A binder for this site on a Pigmentibacter acyl-CoA thioesterase faces a mixed chemical problem: hydrophobic side chains lie among charged groups and exposed strand backbone. It must cover the greasy parts without depriving the polar ones of partners.

Target sequence: MQDSILLFDQTIEPRWCDFDMYNHLTSSKYIDLSIEARYTYFKNQIHKMPGMQLVTKSVQVDYKKPIYFSESINLKLYLLELSAVSFVLQTQFLVNNSINAIVITKLVTIMDNKIIKIPELFMNKLTGIK

Starting binder: MRVTMLARIERDGRTIAFARVEFPPNPDLTVYLKVVRDARGVRARVPPDTLDDLTPQHRALLASGPGRAALRRAVDEAIRQLQ

Predicted starting complex, target first:
Amino acid sequence: MQDSILLFDQTIEPRWCDFDMYNHLTSSKYIDLSIEARYTYFKNQIHKMPGMQLVTKSVQVDYKKPIYFSESINLKLYLLELSAVSFVLQTQFLVNNSINAIVITKLVTIMDNKIIKIPELFMNKLTGIK
Amino acid sequence: MRVTMLARIERDGRTIAFARVEFPPNPDLTVYLKVVRDARGVRARVPPDTLDDLTPQHRALLASGPGRAALRRAVDEAIRQLQ
């Protein structure tokens, strides 16, 4: 059972060009889609902090089952871990309510080439303040 | 030390939260605990990499005898707040 907090849930449609010659979503696209998902979630916060960077410290991908072009993907973004300067997100890729892949990303907040405490407006967004 | 419960969500008889722990008079020292309540009880832990994310001074402070005791009290308080 997963000890994480759901941040958002959406249906996504990858482009035809994102699939390889075996009709599988290309392995690198899971990372790309996870980046797009977190940008979508934090868009307003990112725009309010133009000098701040969310820097990827690590990425792990678990490919459980292929995703085919004809399939509808449900993407779920979760908060897995939180510290004063970093957070860990989990992106689940579901097809027919089954998890086909998981991306786990650790991010740190950087300003002026220094690790900073997560700004309060990001902390509010991570902690579910709507 | 001060413990503030954040990011609380309840689903299927489970509660998952993050607790912000502050250590006055150390204004820049903040630690987060992951807190879970389910049918088996309430537990809290320091997330992985928390110590690695601290400055050397803050890491040494929390590694000291008083620091470890304060962190243990924070864990107990986070558990109490979610019960």

All structures and outcomes here are computed, and none has been tested experimentally. Each variant is made from, and compared with, the best binder so far, called the working design. Substitutions are always in the binder.

Problem. Say we engineer P48E into the first helix, where the proline grazes target E81. Is the prediction a gain, a loss or no real change in binding?

Solution. No real change, so the starting binder stays. E48 finds no lasting partner, and the proline's faint contact seems dispensable.

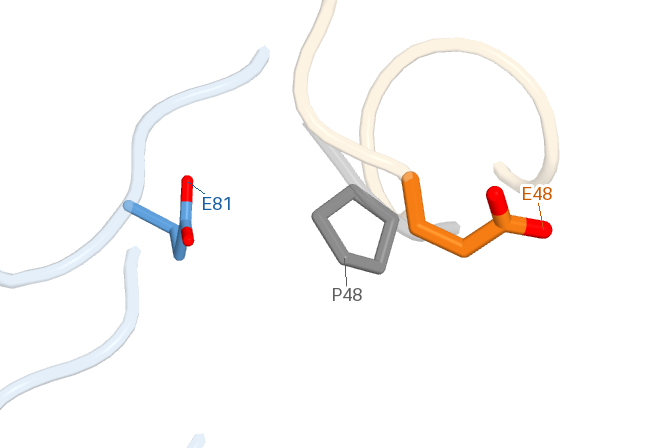
P48E beside target E81, with the old side chain gray, the new one orange and target residues blue. Dashes in these pictures mark polar contacts in a single prediction; only those that persist from model to model count as bonds in the text.

Problem. Binder P25 sits in a loop with no stable target contact. How does P25E look for predicted binding?

Solution. Promising: it improves, and this becomes the working design. E25 also stays clear of the target, but binder L6 now reaches target I129, and the backbone of binder D28 hydrogen-bonds to target K117. Removing the proline may let the loop settle differently.

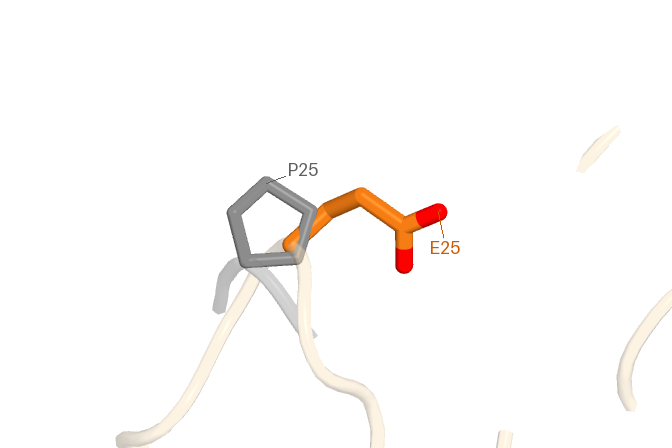
P25E, with no target residue near enough to draw.

Problem. On the binder's sheet, R20 forms a salt bridge with target E120, and V36 rests against target D3. Report the expected binding outcome of R20P+V36L.

Solution. Likely impaired, so the variant is dropped. P20 loses the bridge and L36 only brushes D3. Binder R14 and R43 also lose their bridges to D3, and binder L6 leaves target T127. Proline lacks a backbone NH and may distort the strand, though neither substitution is isolated.

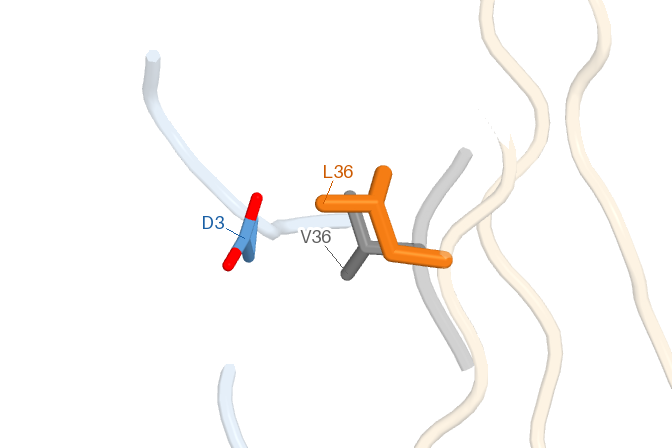
V36L beside target D3.

Problem. Around the start of the binder's first helix, P47 grazes target E81 and L82, D49 pairs with target K106, and D52 has no steady partner. In which direction does P47D+D49A+D52E push predicted binding?

Solution. Sharply upward, and all three are carried forward. D47 and A49 lie against E81 and L82; D47 hydrogen-bonds to the L82 backbone, and the A49 backbone to E81. E52 takes over the bridge to K106. Binder T50 also bonds to the L82 backbone, and the backbone of binder P27 to target K117, while a few peripheral contacts lapse. Closer seating of the helix plausibly outweighs the repulsion between D47 and E81, but the credit is shared.

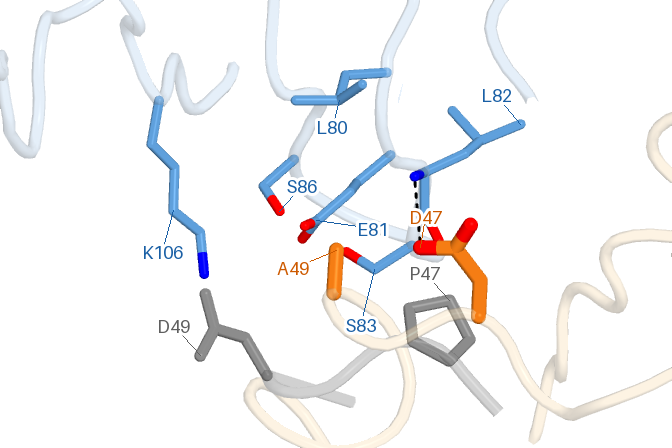
D49A and P47D near target E81, L82, S83 and K106.

Problem. Say we introduce I9L+P27M. Binder I9, on the first strand, touches target I5, and the loop residue P27 bonds through its backbone to target K117. Predicted gain, loss or no real change?

Solution. A large loss, and the working design stays. The variant cannot be placed reliably on the target, so no contacts explain the result. Altered branching or a looser loop could be responsible.

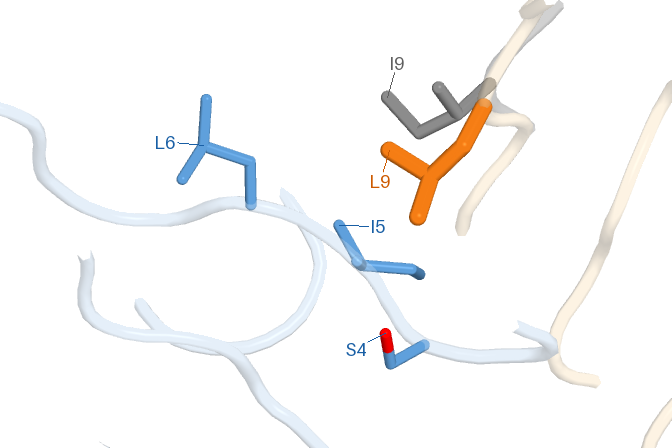
I9L laid onto the earlier design's pose, near target S4, I5 and L6.

Problem. Binder R14, on the second strand, forms a salt bridge with target D3, which binder V36 also touches. How does R14I+V36L look in the prediction?

Solution. Very poor; binding is expected to deteriorate greatly, and the pair is discarded. No dependable complex emerges. Isoleucine cannot balance the charge of D3, but V36L, present in an earlier loss too, may contribute.

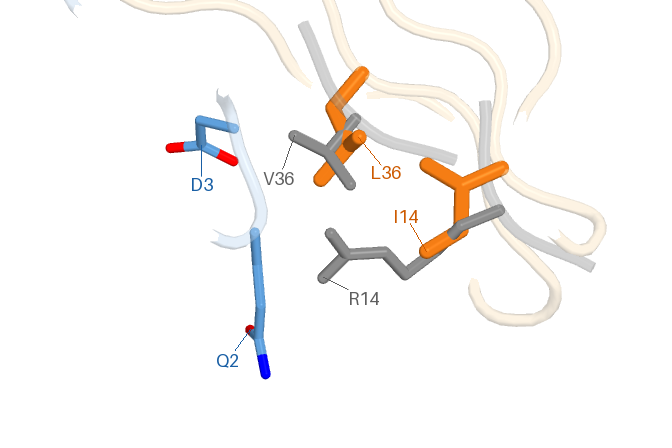
R14I and V36L near target Q2 and D3.

Problem. On the binder's first strand, I9 touches target I5 and R11 grazes target Y78. Report the expected binding outcome of I9G+R11Q.

Solution. Likely much improved, and this is the new working design. G9 only skims I5, and Q11 brushes target Q2 and S4. Binder I16 regains contact with I5, and binder L6 with target I129. Less bulk may let the sheet settle better, although either substitution could be the cause.

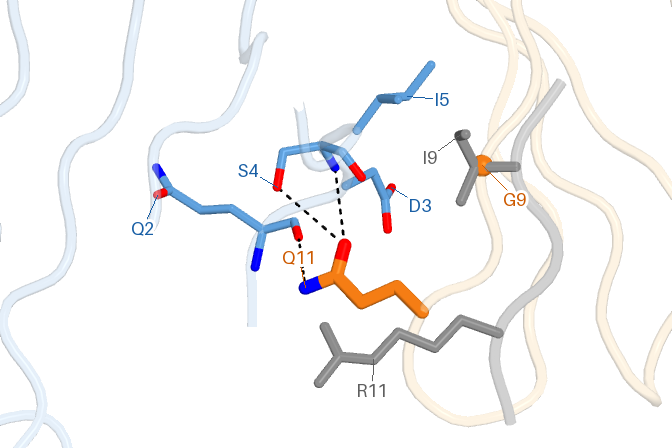
R11Q and I9G near target Q2, D3, S4 and I5, with the old binder laid onto the new pose.

Problem. Binder R14 pairs with target D3; F18, on the same strand, covers target I5, L79, E81 and L82; and P48 touches E81. Which way does R14K+F18D+P48A push predicted binding?

Solution. Steeply downward, so none is kept. The modelled placement is unreliable. A carboxylate among hydrophobic residues and beside E81 is a chemically plausible culprit, but it is not tested alone.

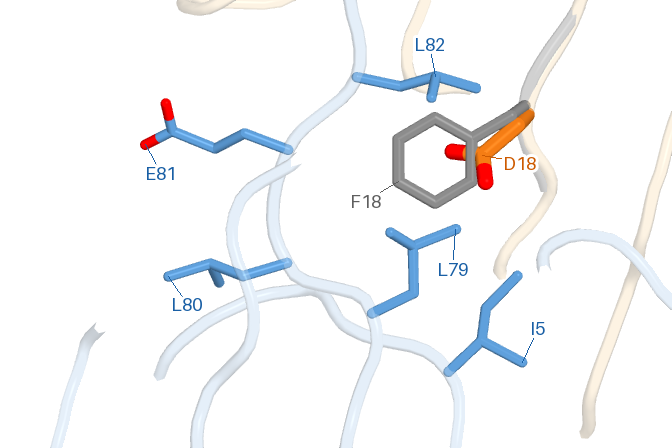
F18D laid onto the earlier design's pose, near target I5, L79, E81 and L82.

Problem. Say we make F18Y+R20K+D47I. Binder F18 covers the patch around target L79, R20 pairs with target E120, and D47 bonds to the backbone of target L82. Predicted gain, loss or no real change?

Solution. A large loss, leaving the working design in place. With no trustworthy structure, the cause is open. Tyrosine and lysine look conservative, while isoleucine cannot supply the aspartate's side-chain hydrogen bond.

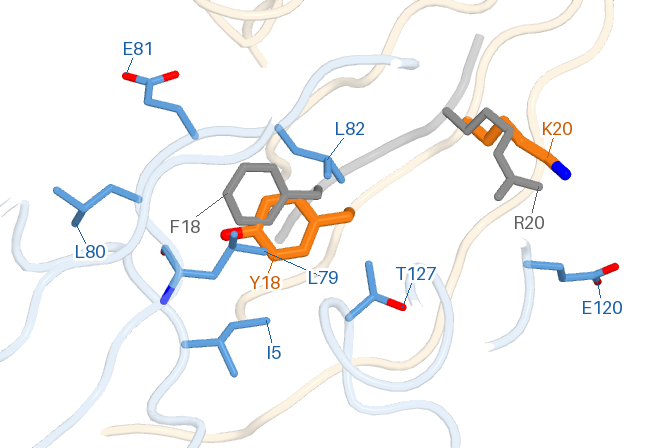
F18Y and R20K near target I5, L79, E81, L82 and E120.

Problem. Binder I16, on the second strand, lies against target D3 and I5. In the first helix, D53 hydrogen-bonds to target S83 and S86, touches V85 and pairs with K106. How does I16F+D53G look for predicted binding?

Solution. Very poor, and it is set aside. No credible binding arrangement is found. Glycine removes a well-connected carboxylate and tends to weaken helices, while phenylalanine might crowd the sheet's contact.

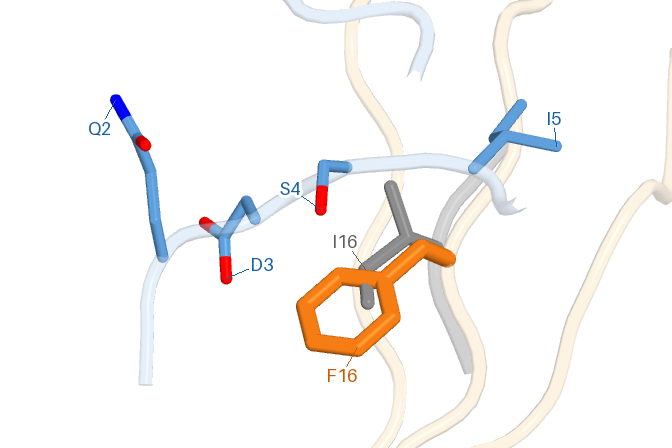
I16F near target Q2, D3, S4 and I5.

Problem. The binder's loop residue D28 grazes target K117, and A49 sits against target E81 and L82, bonding to E81 through its backbone. Report the expected binding outcome of D28L+A49Q.

Solution. Likely impaired, so both are rejected. Q49 extends to target S83 and V88 and hydrogen-bonds to S86, but the backbone bond to E81 disappears. L28 has no steady partner, and binder L6 leaves target I129. The added contacts apparently fail to repay these losses.

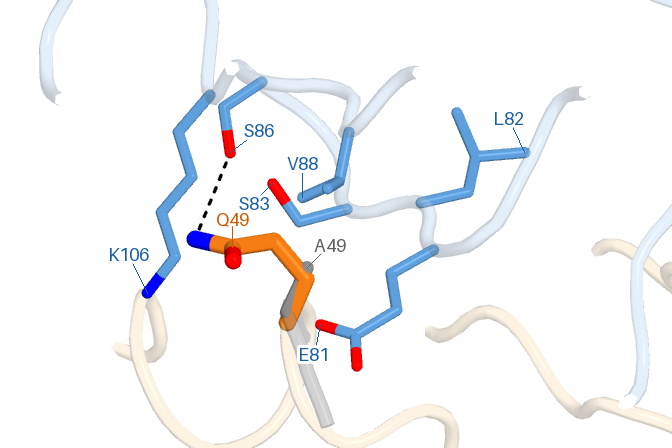
A49Q among target E81, L82, S83, S86 and V88.

Problem. Binder L6, on the first strand, touches target T127 and I129; G9 skims target I5; and R14 pairs with target D3. Where does L6T+G9I+R14Y push predicted binding?

Solution. Far downward, and the working design stands. T6 keeps the leucine's partners, but I9 finds none. Y14 trades the salt bridge for contact with target Q2, and binder V36 leaves D3. Weaker engagement of D3 and restored bulk at position 9 are both possible causes.

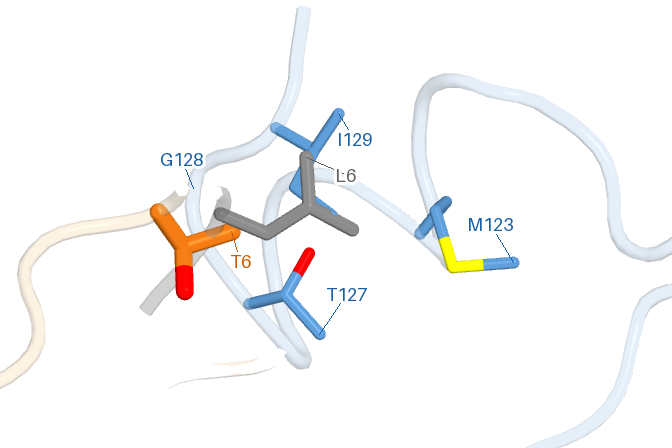
L6T near target M123, T127 and I129.

Problem. Say we engineer in F18Q+T50S. Binder F18 spans target I5, L79, E81 and L82, while T50 bonds to the L82 backbone and touches target S83. Predicted gain, loss or no real change?

Solution. A loss, and neither is retained. S50 preserves the threonine's contacts, whereas Q18 keeps only L82. Binder I16 also leaves I5, and binder Y32 leaves target A84. This points tentatively to the missing ring.

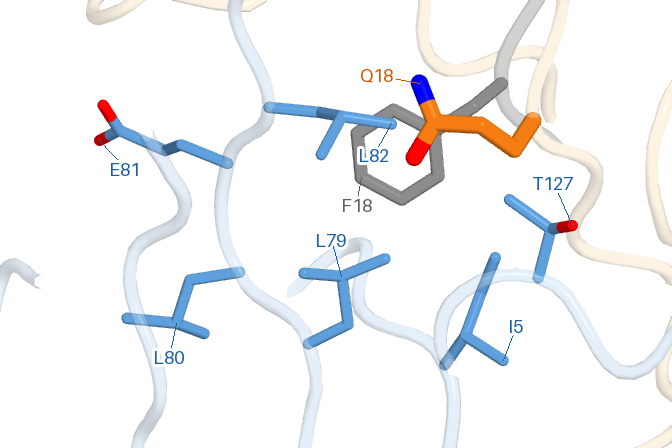
F18Q facing target I5, L79, E81 and L82.

Problem. How does F18L alone look for predicted binding, replacing the ring that covers target I5, L79, E81 and L82?

Solution. Very poor, so phenylalanine stays. L18 reaches only L82, and again binder I16 and Y32 lose target I5 and A84, respectively. This isolated substitution suggests that hydrophobicity is insufficient without the breadth of a ring.

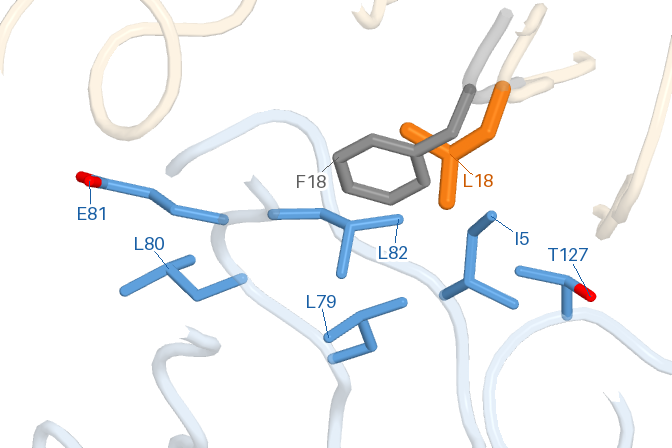
F18L facing target I5, L79, E81 and L82.

Problem. Binder R14 pairs with target D3; Y32, on the third strand, lies against target L82, S83, A84 and M123; and P48 touches target E81. Report the expected binding outcome of R14V+Y32F+P48I.

Solution. Likely impaired, and the variant is dropped. F32 and I48 keep their predecessors' contacts, but V14 has none. Binder A49 loses its bond to E81, D47 no longer nestles against L82, and E52 approaches the like-charged E81. The missing bridge or a shifted helix could account for this.

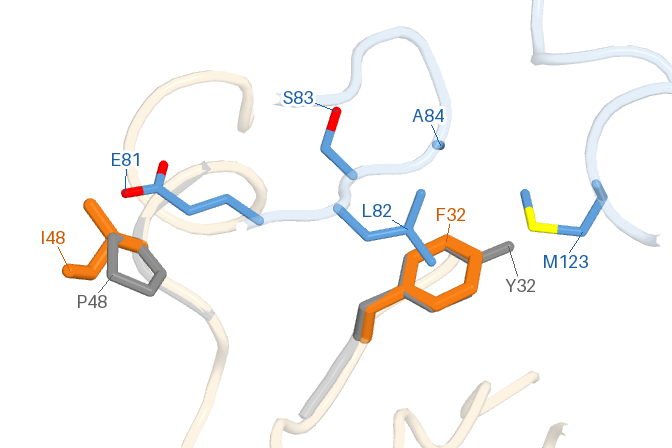
Y32F and P48I near target E81, L82, S83, A84 and M123.

Problem. Binder L6 touches target T127 and I129, F18 covers the patch around target L79, and P48 touches target E81. In which direction does L6T+F18W+P48K push predicted binding?

Solution. Nowhere; it stays about level, and the working design is kept. W18 covers target I5, L79, L80 and L82, and K48 still touches E81. T6 moves to target M123, while the backbone of binder R8 bonds to that of target G128. Another broad ring seems acceptable, although the substitutions may offset one another.

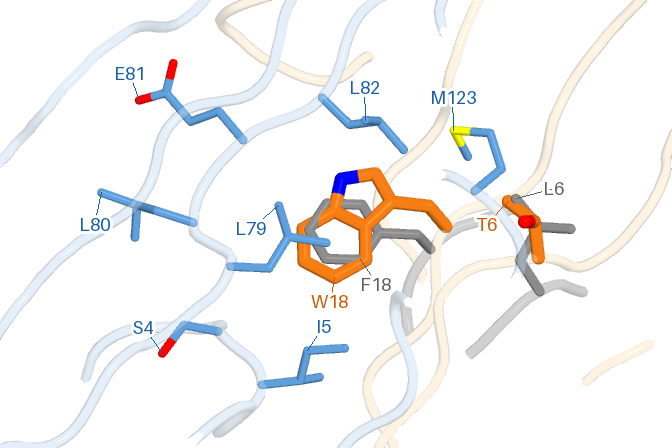
F18W and L6T near target I5, L79, L80, L82 and M123.

The best design overall carries I9G+R11Q+P25E+P47D+D49A+D52E. It has a confidently modelled interface and is predicted to bind far better than the starting binder.

Final binder: MRVTMLARGEQDGRTIAFARVEFPENPDLTVYLKVVRDARGVRARVDPATLEDLTPQHRALLASGPGRAALRRAVDEAIRQLQ

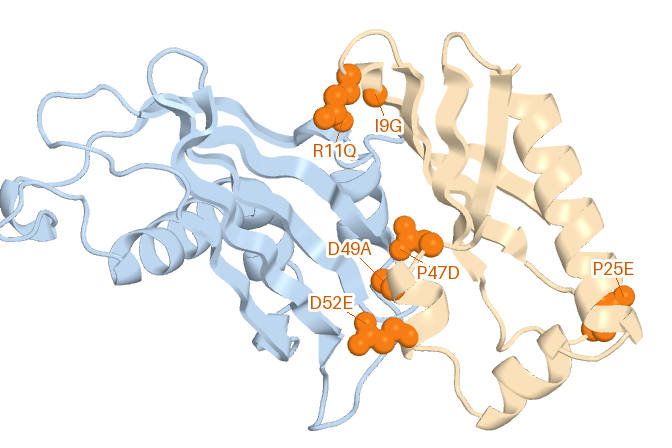
The final complex, with the target pale blue, the binder pale orange and side chains that differ from the start as orange spheres.

The predictions favor a broad aromatic side chain at binder position 18, over target I5, L79 and L82, flanked by hydrophobic I16 and aromatic Y32. They favor arginines at 14 and 20 facing target D3 and E120, with K34 bonding to the target backbone and L6 and A7 against target T127. Around the first helix, the favored arrangement has D47 and T50 bonding to the backbone of target L82, a small A49 beside target E81, and acidic E52 and D53 meeting target K106. Glycine at 9 with glutamine at 11, and glutamate at 25, also help, while position 48 appears to tolerate either charge.

The clearest thing to avoid is losing the ring at 18. The predictions also discourage replacing R14 or D53, enlarging V36 or A49, and putting proline at 20, though each of these warnings rests on substitutions made in combination.